Researcher: The target is a YiiD C-terminal domain-containing protein from Algiphilus.

Target sequence: MLVTPDDATRLLHAQVPLLAHAEVAVSHVDADRVVARAPLSVNGNHHGSAFGGSLSLLGIVTGWLLAYAGQATATPSRNIVVADSHSRYLRPLHADLVAEARWDPDQAAAYRATLAKGERAAVRLRVTVAGDGGTALEQDNRFVTVPA

Starting nanobody, numbered sequentially: EVQLVESGGGLVQAGDSLRLSCTASGRPVVALQVAWFRQAPGKEREFVSVIIPFFGSTDYADSVRGRFSISADSAKNTVYLQMNSLKPEDTAVYYCAVSSQFNLAEARLPGEYSHWGQGTQVTVSS

The two are predicted to dock like this:
Amino acid sequence: MLVTPDDATRLLHAQVPLLAHAEVAVSHVDADRVVARAPLSVNGNHHGSAFGGSLSLLGIVTGWLLAYAGQATATPSRNIVVADSHSRYLRPLHADLVAEARWDPDQAAAYRATLAKGERAAVRLRVTVAGDGGTALEQDNRFVTVPA
Amino acid sequence: EVQLVESGGGLVQAGDSLRLSCTASGRPVVALQVAWFRQAPGKEREFVSVIIPFFGSTDYADSVRGRFSISADSAKNTVYLQMNSLKPEDTAVYYCAVSSQFNLAEARLPGEYSHWGQGTQVTVSS
């Protein structure tokens, strides 16, 4: 069982204080899916659209939280870092930023099985960031476990 | 750095209930594994209960299972130990302890915990 979105937001802000300044908030979190949001008002540019850096930031931390939550019953738990991140900026976003990350069930099972063996694990997660006009960013992130 | 303050101890009669609190500062409890241990006079510290608030995972010593309940309130950054049906053998100083590494398999070992509170006395009279 996973924490509430408010608890996950609190975790994110404690781990990465910058996320509090960007007003990142988790709106959904479970074993298979994470949704995080950030307001355009503090993440915008001079043109009234979302700053590209904020789009990438939100995508990375959304994927990170899914990988973090996905280690669930792993013992011992491990720190997780992004090893590489590839962003494709598809269109301007003129609304609040909404990022979504999902597991492929087979990928989730493999990740957890590797962690259960006490081995280094890696997972590649696709994240989308969108608003009312469709997907603004597609991001492919590779997360790896490191010693705590 | 994380600091822990226990409260809620006291003198009660057998069969009574008592709720202990462990309030953390410096780090959110959702990022921690939080355990209660107890130490009776002349005895070694013994594991009572553990929670990993982020996952909601809990475990209990057999001697307290069914009588004690551990929970967390993330907004107050506090972990609670609800102790029901208290017995004289529950008399001890109760300590909360934390680790930033989640390891339920080793959660019963005091050495797995990096920070400890000062303790709160629970005395159960017959």
């Amino acid at each position: 069982m996973l924490v509430t979105p408010d608890d996950a937001t609190r975790l994110l802000h404690a781990q990465v204080p910058l996320l509090a300044h960007a007003e990142v908030a988790v709106s959904h979190v479970d074993a298979d899916r994470v949704v995080a949001r950030a307001p355009l008002s503090v993440n915008g540019n001079h043109h009234g659209s979302a700053f590209g850096g904020s789009l990438s930031l939100l995508g990375i931390v959304t994927g990170w939280l899914l990988a973090y939550a996905g280690q669930a019953t792993a013992t011992p738990s491990r720190n997780i870092v992004v090893a590489d991140s590839h962003s494709r900026y598809l269109r301007p976003l003129h609304a609040d930023l909404v990022a979504e990350a999902r597991w492929d069930p087979d990928q989730a099972a493999a990740y957890r099985a590797t962690l259960a063996k006490g081995e280094r694990a890696a997972v590649r997660l696709r994240v989308t960031v969108a608003g009312d006009g469709g997907t603004a960013l597609e991001q492919d992130n590779r997360f790896v476990t490191v010693p705590a | 750095e994380v600091q822990l303050v226990e409260s809620g101890g006291g003198l009660v009669q057998a069969g009574d209930s008592l709720r202990l609190s462990c309030t953390a500062s410096g780090r959110p409890v959702v990022a921690l594994q939080v355990a209660w241990f107890r130490q009776a006079p002349g005895k070694e510290r013994e594991f009572v209960s553990v929670i990993i608030p982020f996952f909601g995972s809990t475990d209990y010593a057999d001697s307290v299972r069914g009588r004690f309940s551990i929970s967390a309130d993330s907004a107050k950054n506090t972990v609670y130990l609800q102790m029901n049906s208290l017995k004289p053998e529950d008399t001890a100083v109760y300590y909360c302890a934390v680790s930033s590494q989640f390891n339920l398999a080793e959660a019963r070992l005091p050495g797995e915990y990096s920070h400890w509170g000062q303790g709160t006395q629970v005395t159960v009279s017959s």

Modeller: All structures and outcomes here come from computation, and none from measurement.

Researcher: The first round changes the binder's A to G at position 107, a CDR3 residue with no steady target contact. Is that bad news for binding?

Modeller: No, it's very good news in the predictions, and this becomes the current lead. G107 makes no steady contact either, but binder I52, F54 and F55 gain packing on target T73, A8 and Y68 respectively, while F55 leaves A72. The benefit seems indirect, perhaps from glycine letting CDR3 settle differently.

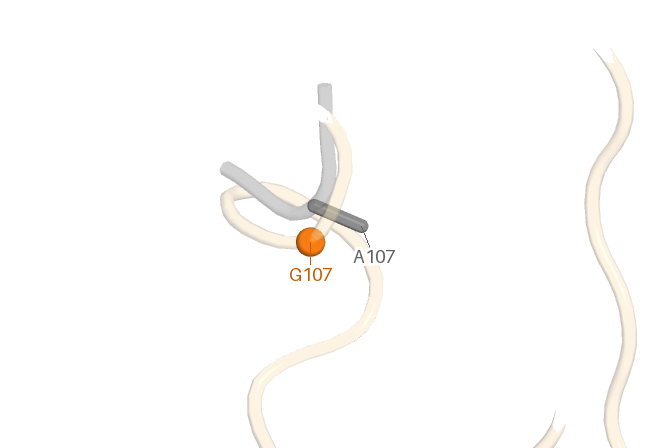
A to G at position 107, with the old side chain gray and the new orange; target residues, blue in close-ups, are too distant to appear. Dashes in these pictures mark polar contacts in a single prediction; the description keeps to bonds found in a majority of the models.

Researcher: In CDR2, serine packs against target T73 and hydrogen-bonds to it. What would you anticipate from S to R at position 57?

Modeller: A predicted decline. Arginine bonds to the target's A72 backbone instead, and the packing gained in the first round disappears. The long side chain probably fits poorly beside T73.

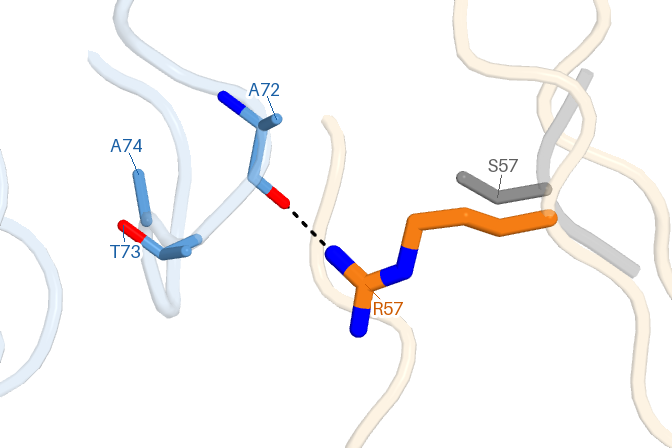
S to R at position 57, with target A72, T73 and A74.

Researcher: How would S to R at position 100 change the interaction? That CDR3 serine has no steady hold on the target.

Modeller: It is predicted to weaken it greatly. Arginine finds no steady partner either, and binder F54 loses its backbone hydrogen bond to target V3, among other losses. The added bulk may disturb the binder's loops.

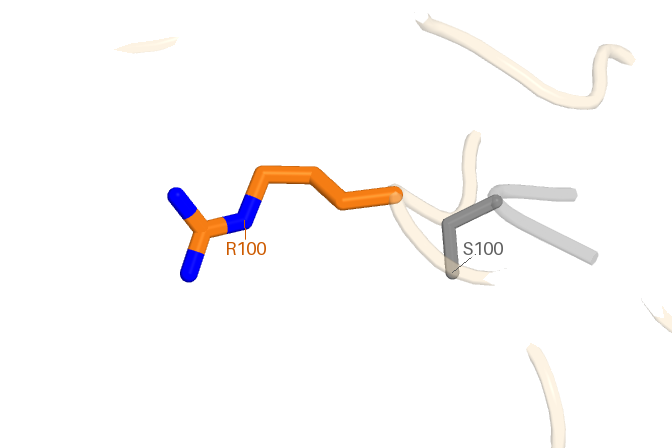
S to R at position 100, with no target residue near enough to draw.

Researcher: Binder F102, in CDR3, packs on target Y68, Q71, T73 and S77 and makes backbone hydrogen bonds with S77. Would F to T at position 102 leave binding unaffected?

Modeller: No, predicted binding drops. Threonine retains backbone bonding to S77 but loses the packing, and the binder shifts. The large ring likely holds it in place.

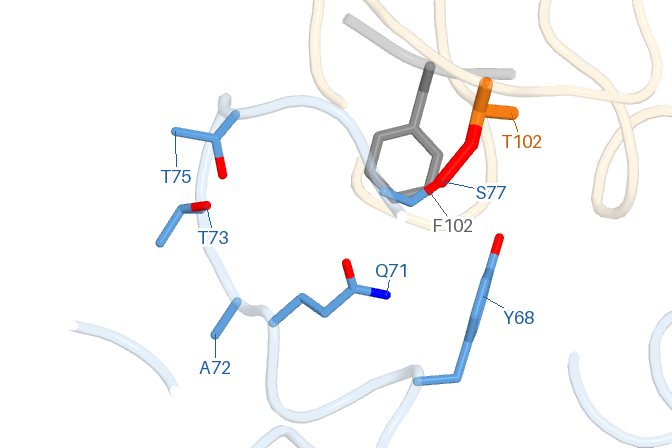
F to T at position 102, with target Y68, Q71, T73 and S77.

Researcher: Back to the serine bonded to target T73. Is S to I at position 57 better, worse or the same as the current lead?

Modeller: Worse, as modelled. Isoleucine still packs on T73 but cannot hydrogen-bond through its side chain, and binder F54 and F55 lose some packing. Together with arginine, this suggests a small polar residue belongs here.

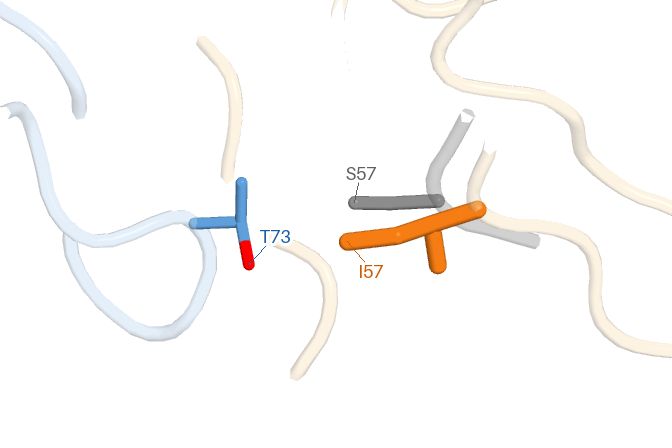
S to I at position 57, with target T73.

Researcher: Any binding benefit from F to M at position 55? This CDR2 ring rests on target Y68, A69, Q71 and T73.

Modeller: None, it's a major predicted liability. Methionine keeps T73 and reaches target L2 but gives up the rest. A flexible chain, though hydrophobic, seems a poor substitute for a flat ring.

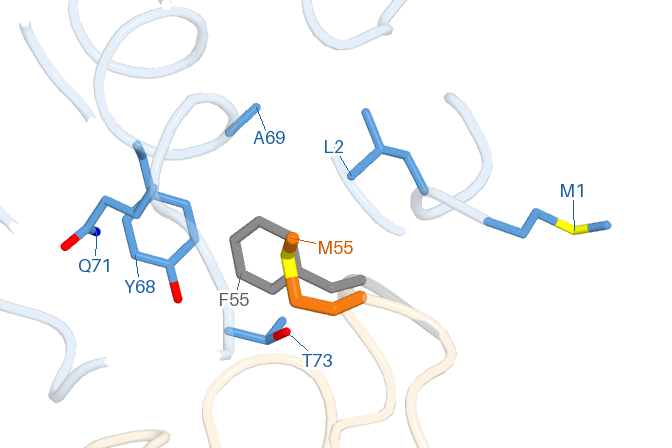
F to M at position 55, with target L2, Y68, A69, Q71 and T73.

Researcher: In CDR1, valine packs on target V3, D7, R10 and L11. Is V to H at position 30 bad news?

Modeller: Yes, very bad in the predictions. No reliable bound arrangement emerges, so the new contacts are unknown. Histidine may be too large and polar to sit against this target helix.

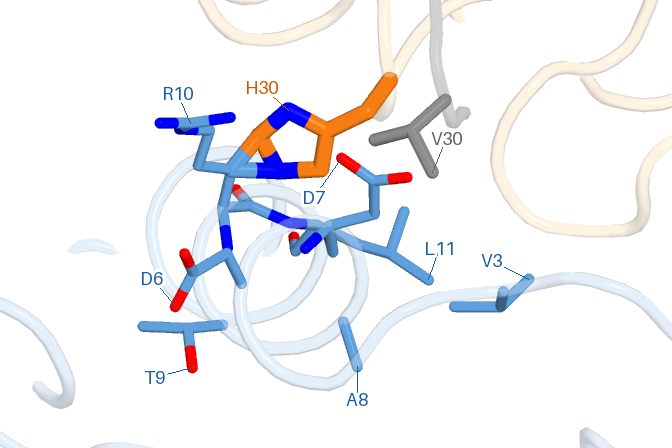
V to H at position 30, with target V3, D7, R10 and L11.

Researcher: What do you anticipate from F to S at position 102, replacing the ring that lies across target Y68, Q71, T73 and S77?

Modeller: A computed decline. The binder shifts, and serine only grazes target Y68, P76, S77 and R78, without the backbone bonding. As with threonine, a small side chain apparently cannot replace the ring's packing.

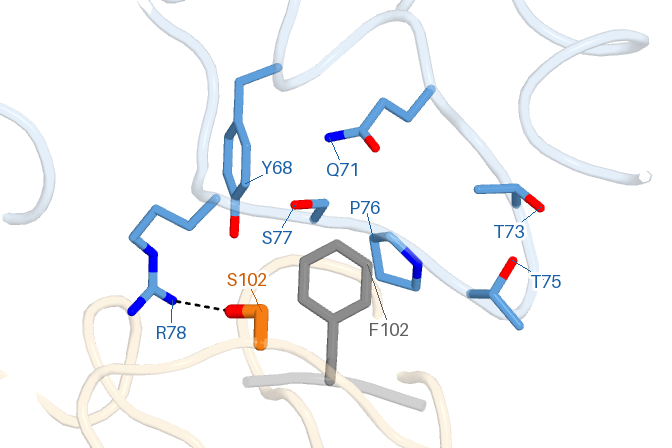
F to S at position 102, with target Y68, P76, S77 and R78.

Researcher: Binder L104, in CDR3, packs on target T73 and shares a backbone hydrogen bond with it. How would L to F at position 104 change things?

Modeller: It would weaken predicted binding sharply. Phenylalanine still packs on T73, but that bond goes, as does the one from binder F54 to target V3. The wider ring may push the backbones out of alignment.

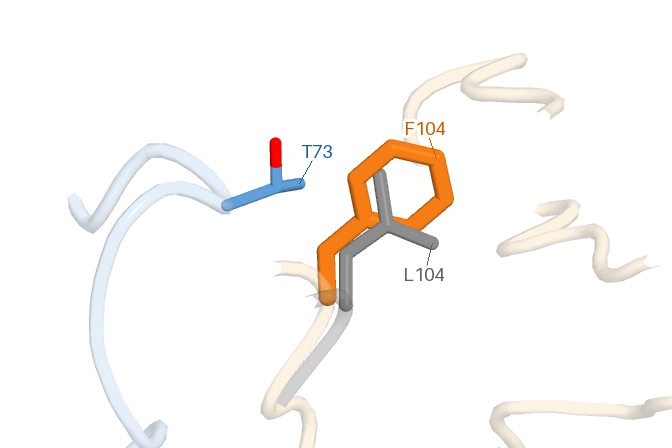
L to F at position 104, with target T73.

Researcher: Binder A31, in CDR1, only brushes target L11. Is it true that A to Y at position 31 makes no difference?

Modeller: No, expected binding falls steeply, and the binder cannot be placed with confidence. Tyrosine may simply not fit, since light contact need not mean spare room.

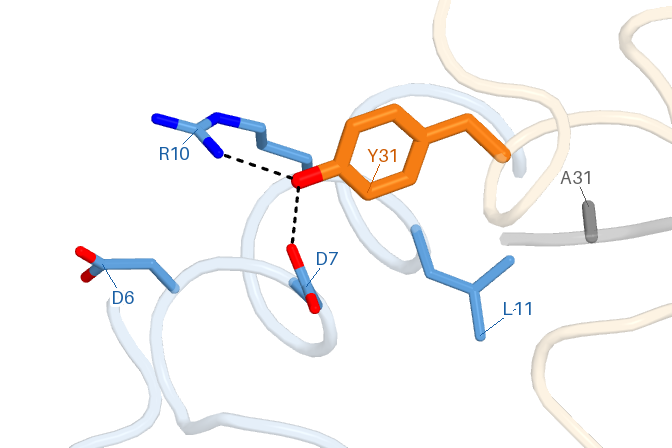
A to Y at position 31, with target D7, R10 and L11.

Researcher: Is I to M at position 52 better, worse or the same? The CDR2 isoleucine packs on target T73.

Modeller: Far worse, by prediction. Methionine makes no steady contact, and binder F55 and S57 also lose hold of T73. Isoleucine's branched shape may support that whole cluster.

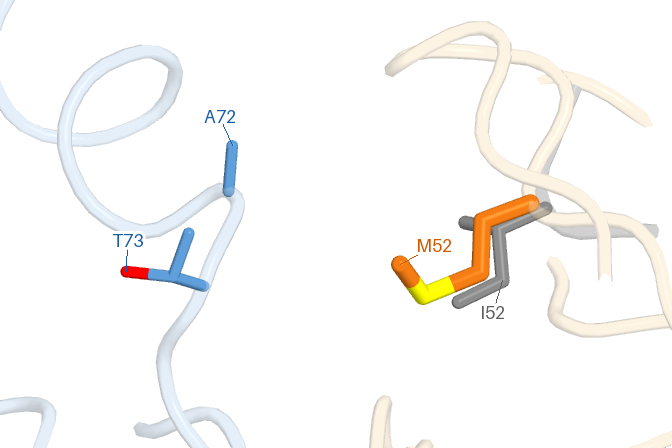
I to M at position 52, with target A72 and T73.

Researcher: Any benefit from N to L at position 103, where the CDR3 asparagine lies against target P76?

Modeller: None, it's a predicted liability. The binder shifts, and leucine packs on target Y68, S77 and R78, while binder I52 and F55 leave T73 and F54 loses its bond to V3. The new packing seems not to repay those losses.

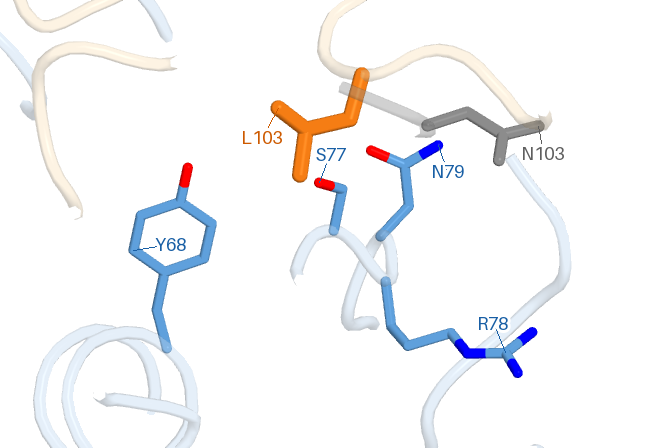
N to L at position 103, with the old binder laid onto the new pose and target Y68, S77 and R78 shown.

Researcher: Is F to K at position 55 bad news? It replaces the ring on target Y68, A69, Q71 and T73.

Modeller: Yes, the predicted loss is large. Lysine hydrogen-bonds to the backbone of A69 and Q71 but packs only on T73, which binder S57 releases. Like methionine, it points to a need for aromatic packing.

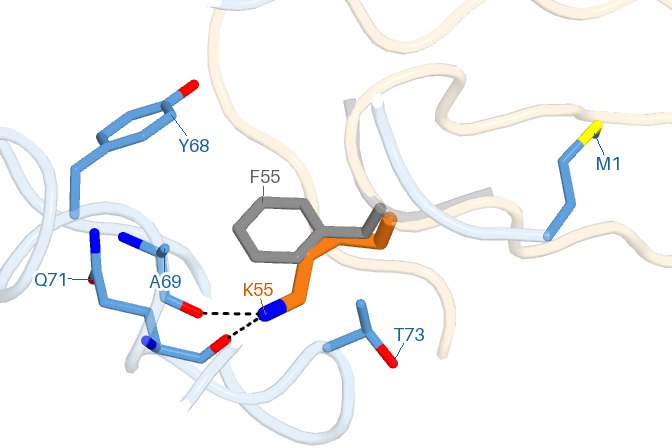
F to K at position 55, with target Y68, A69, Q71 and T73.

Researcher: What would you expect from V to W at position 30, given valine's contacts with target V3, D7, R10 and L11?

Modeller: A steep predicted decline, with no trustworthy placement of the binder. Tryptophan and histidine are both bulkier than valine, so space is plausibly the limit.

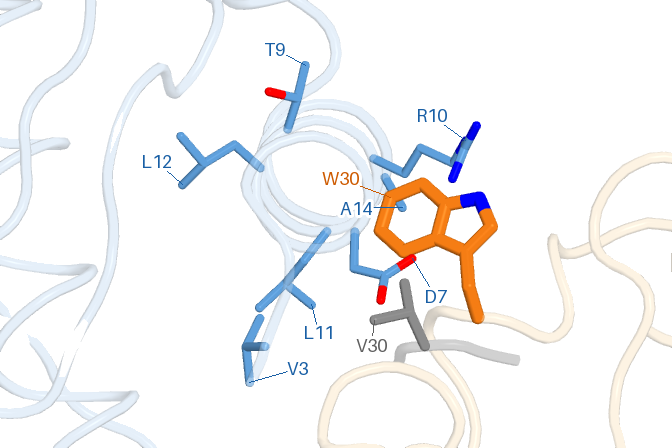
V to W at position 30, with target V3, D7, R10 and L11.

Researcher: The CDR1 proline packs on target A14. How would P to G at position 28 affect the interaction?

Modeller: It would weaken it greatly in the model, which settles on no dependable complex. Glycine removes the packing surface and proline's backbone rigidity, and either could matter.

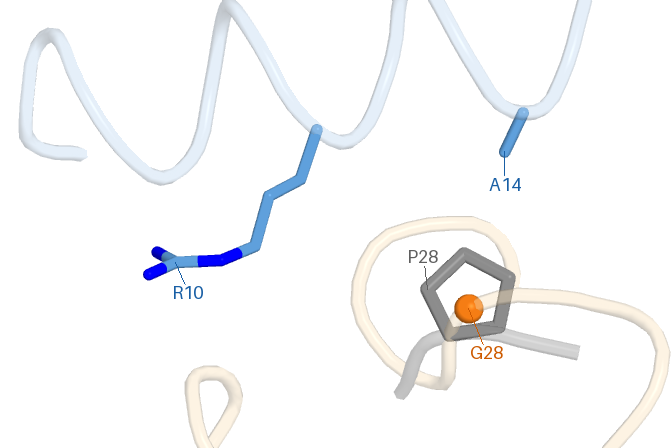
P to G at position 28, with target R10 and A14.

Researcher: Binder G56, in CDR2, only skims target M1. Would G to I at position 56 leave binding unaffected?

Modeller: No, predicted binding rises, and this becomes the current lead. Isoleucine packs on target M1, L2 and V3. That hydrophobic stretch likely offers surface that glycine left unused.

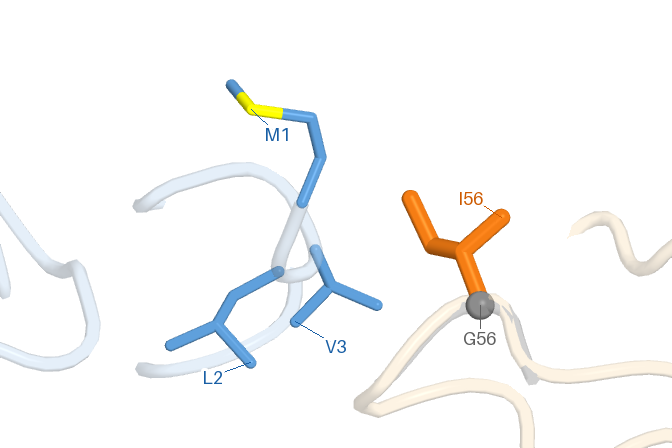
G to I at position 56, with target M1, L2 and V3.

Researcher: Which design is best overall?

Modeller: The one combining two mutations, A to G at position 107 and G to I at position 56. Its interface is confidently modelled, and its predicted binding is far better than the starting design's.

Final sequence: EVQLVESGGGLVQAGDSLRLSCTASGRPVVALQVAWFRQAPGKEREFVSVIIPFFISTDYADSVRGRFSISADSAKNTVYLQMNSLKPEDTAVYYCAVSSQFNLAEGRLPGEYSHWGQGTQVTVSS

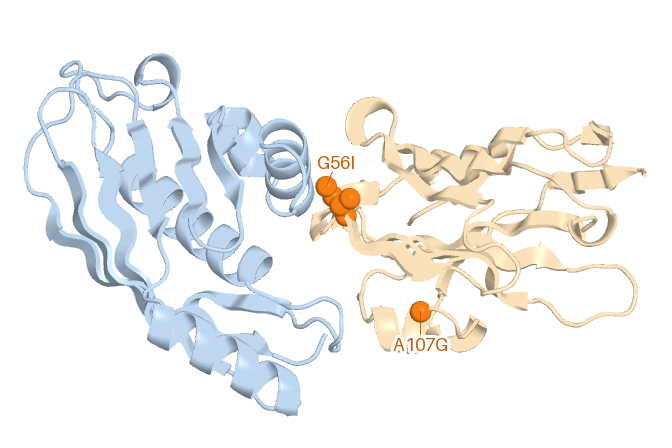
The final complex, with the target pale blue, the binder pale orange and the changed side chains as orange spheres.

Researcher: So what does this target want from a binder?

Modeller: The predictions favor aromatic rings at binder positions 55 and 102, around target Y68 and Q71, and a hydrophobe at 56 against the target's N-terminus. Binder F54 bonds to the V3 backbone and packs on target L11, L65 and Y68, though no mutation tests it.

Around target T73, they favor the binder's branched I52, small polar S57 and backbone-bonded L104, with N103 beside target P76. Against the helix spanning target D7 to A14, they favor compact binder residues: P28, V30 and A31. Glycine at binder position 107 appears to help indirectly.

Avoid bulk at binder positions 30, 31, 57, 100 and 104, flexible replacements at 28, 52 and 55, and small ones at 102. New contacts that cost the hold on target T73 or V3 are a poor trade in these predictions.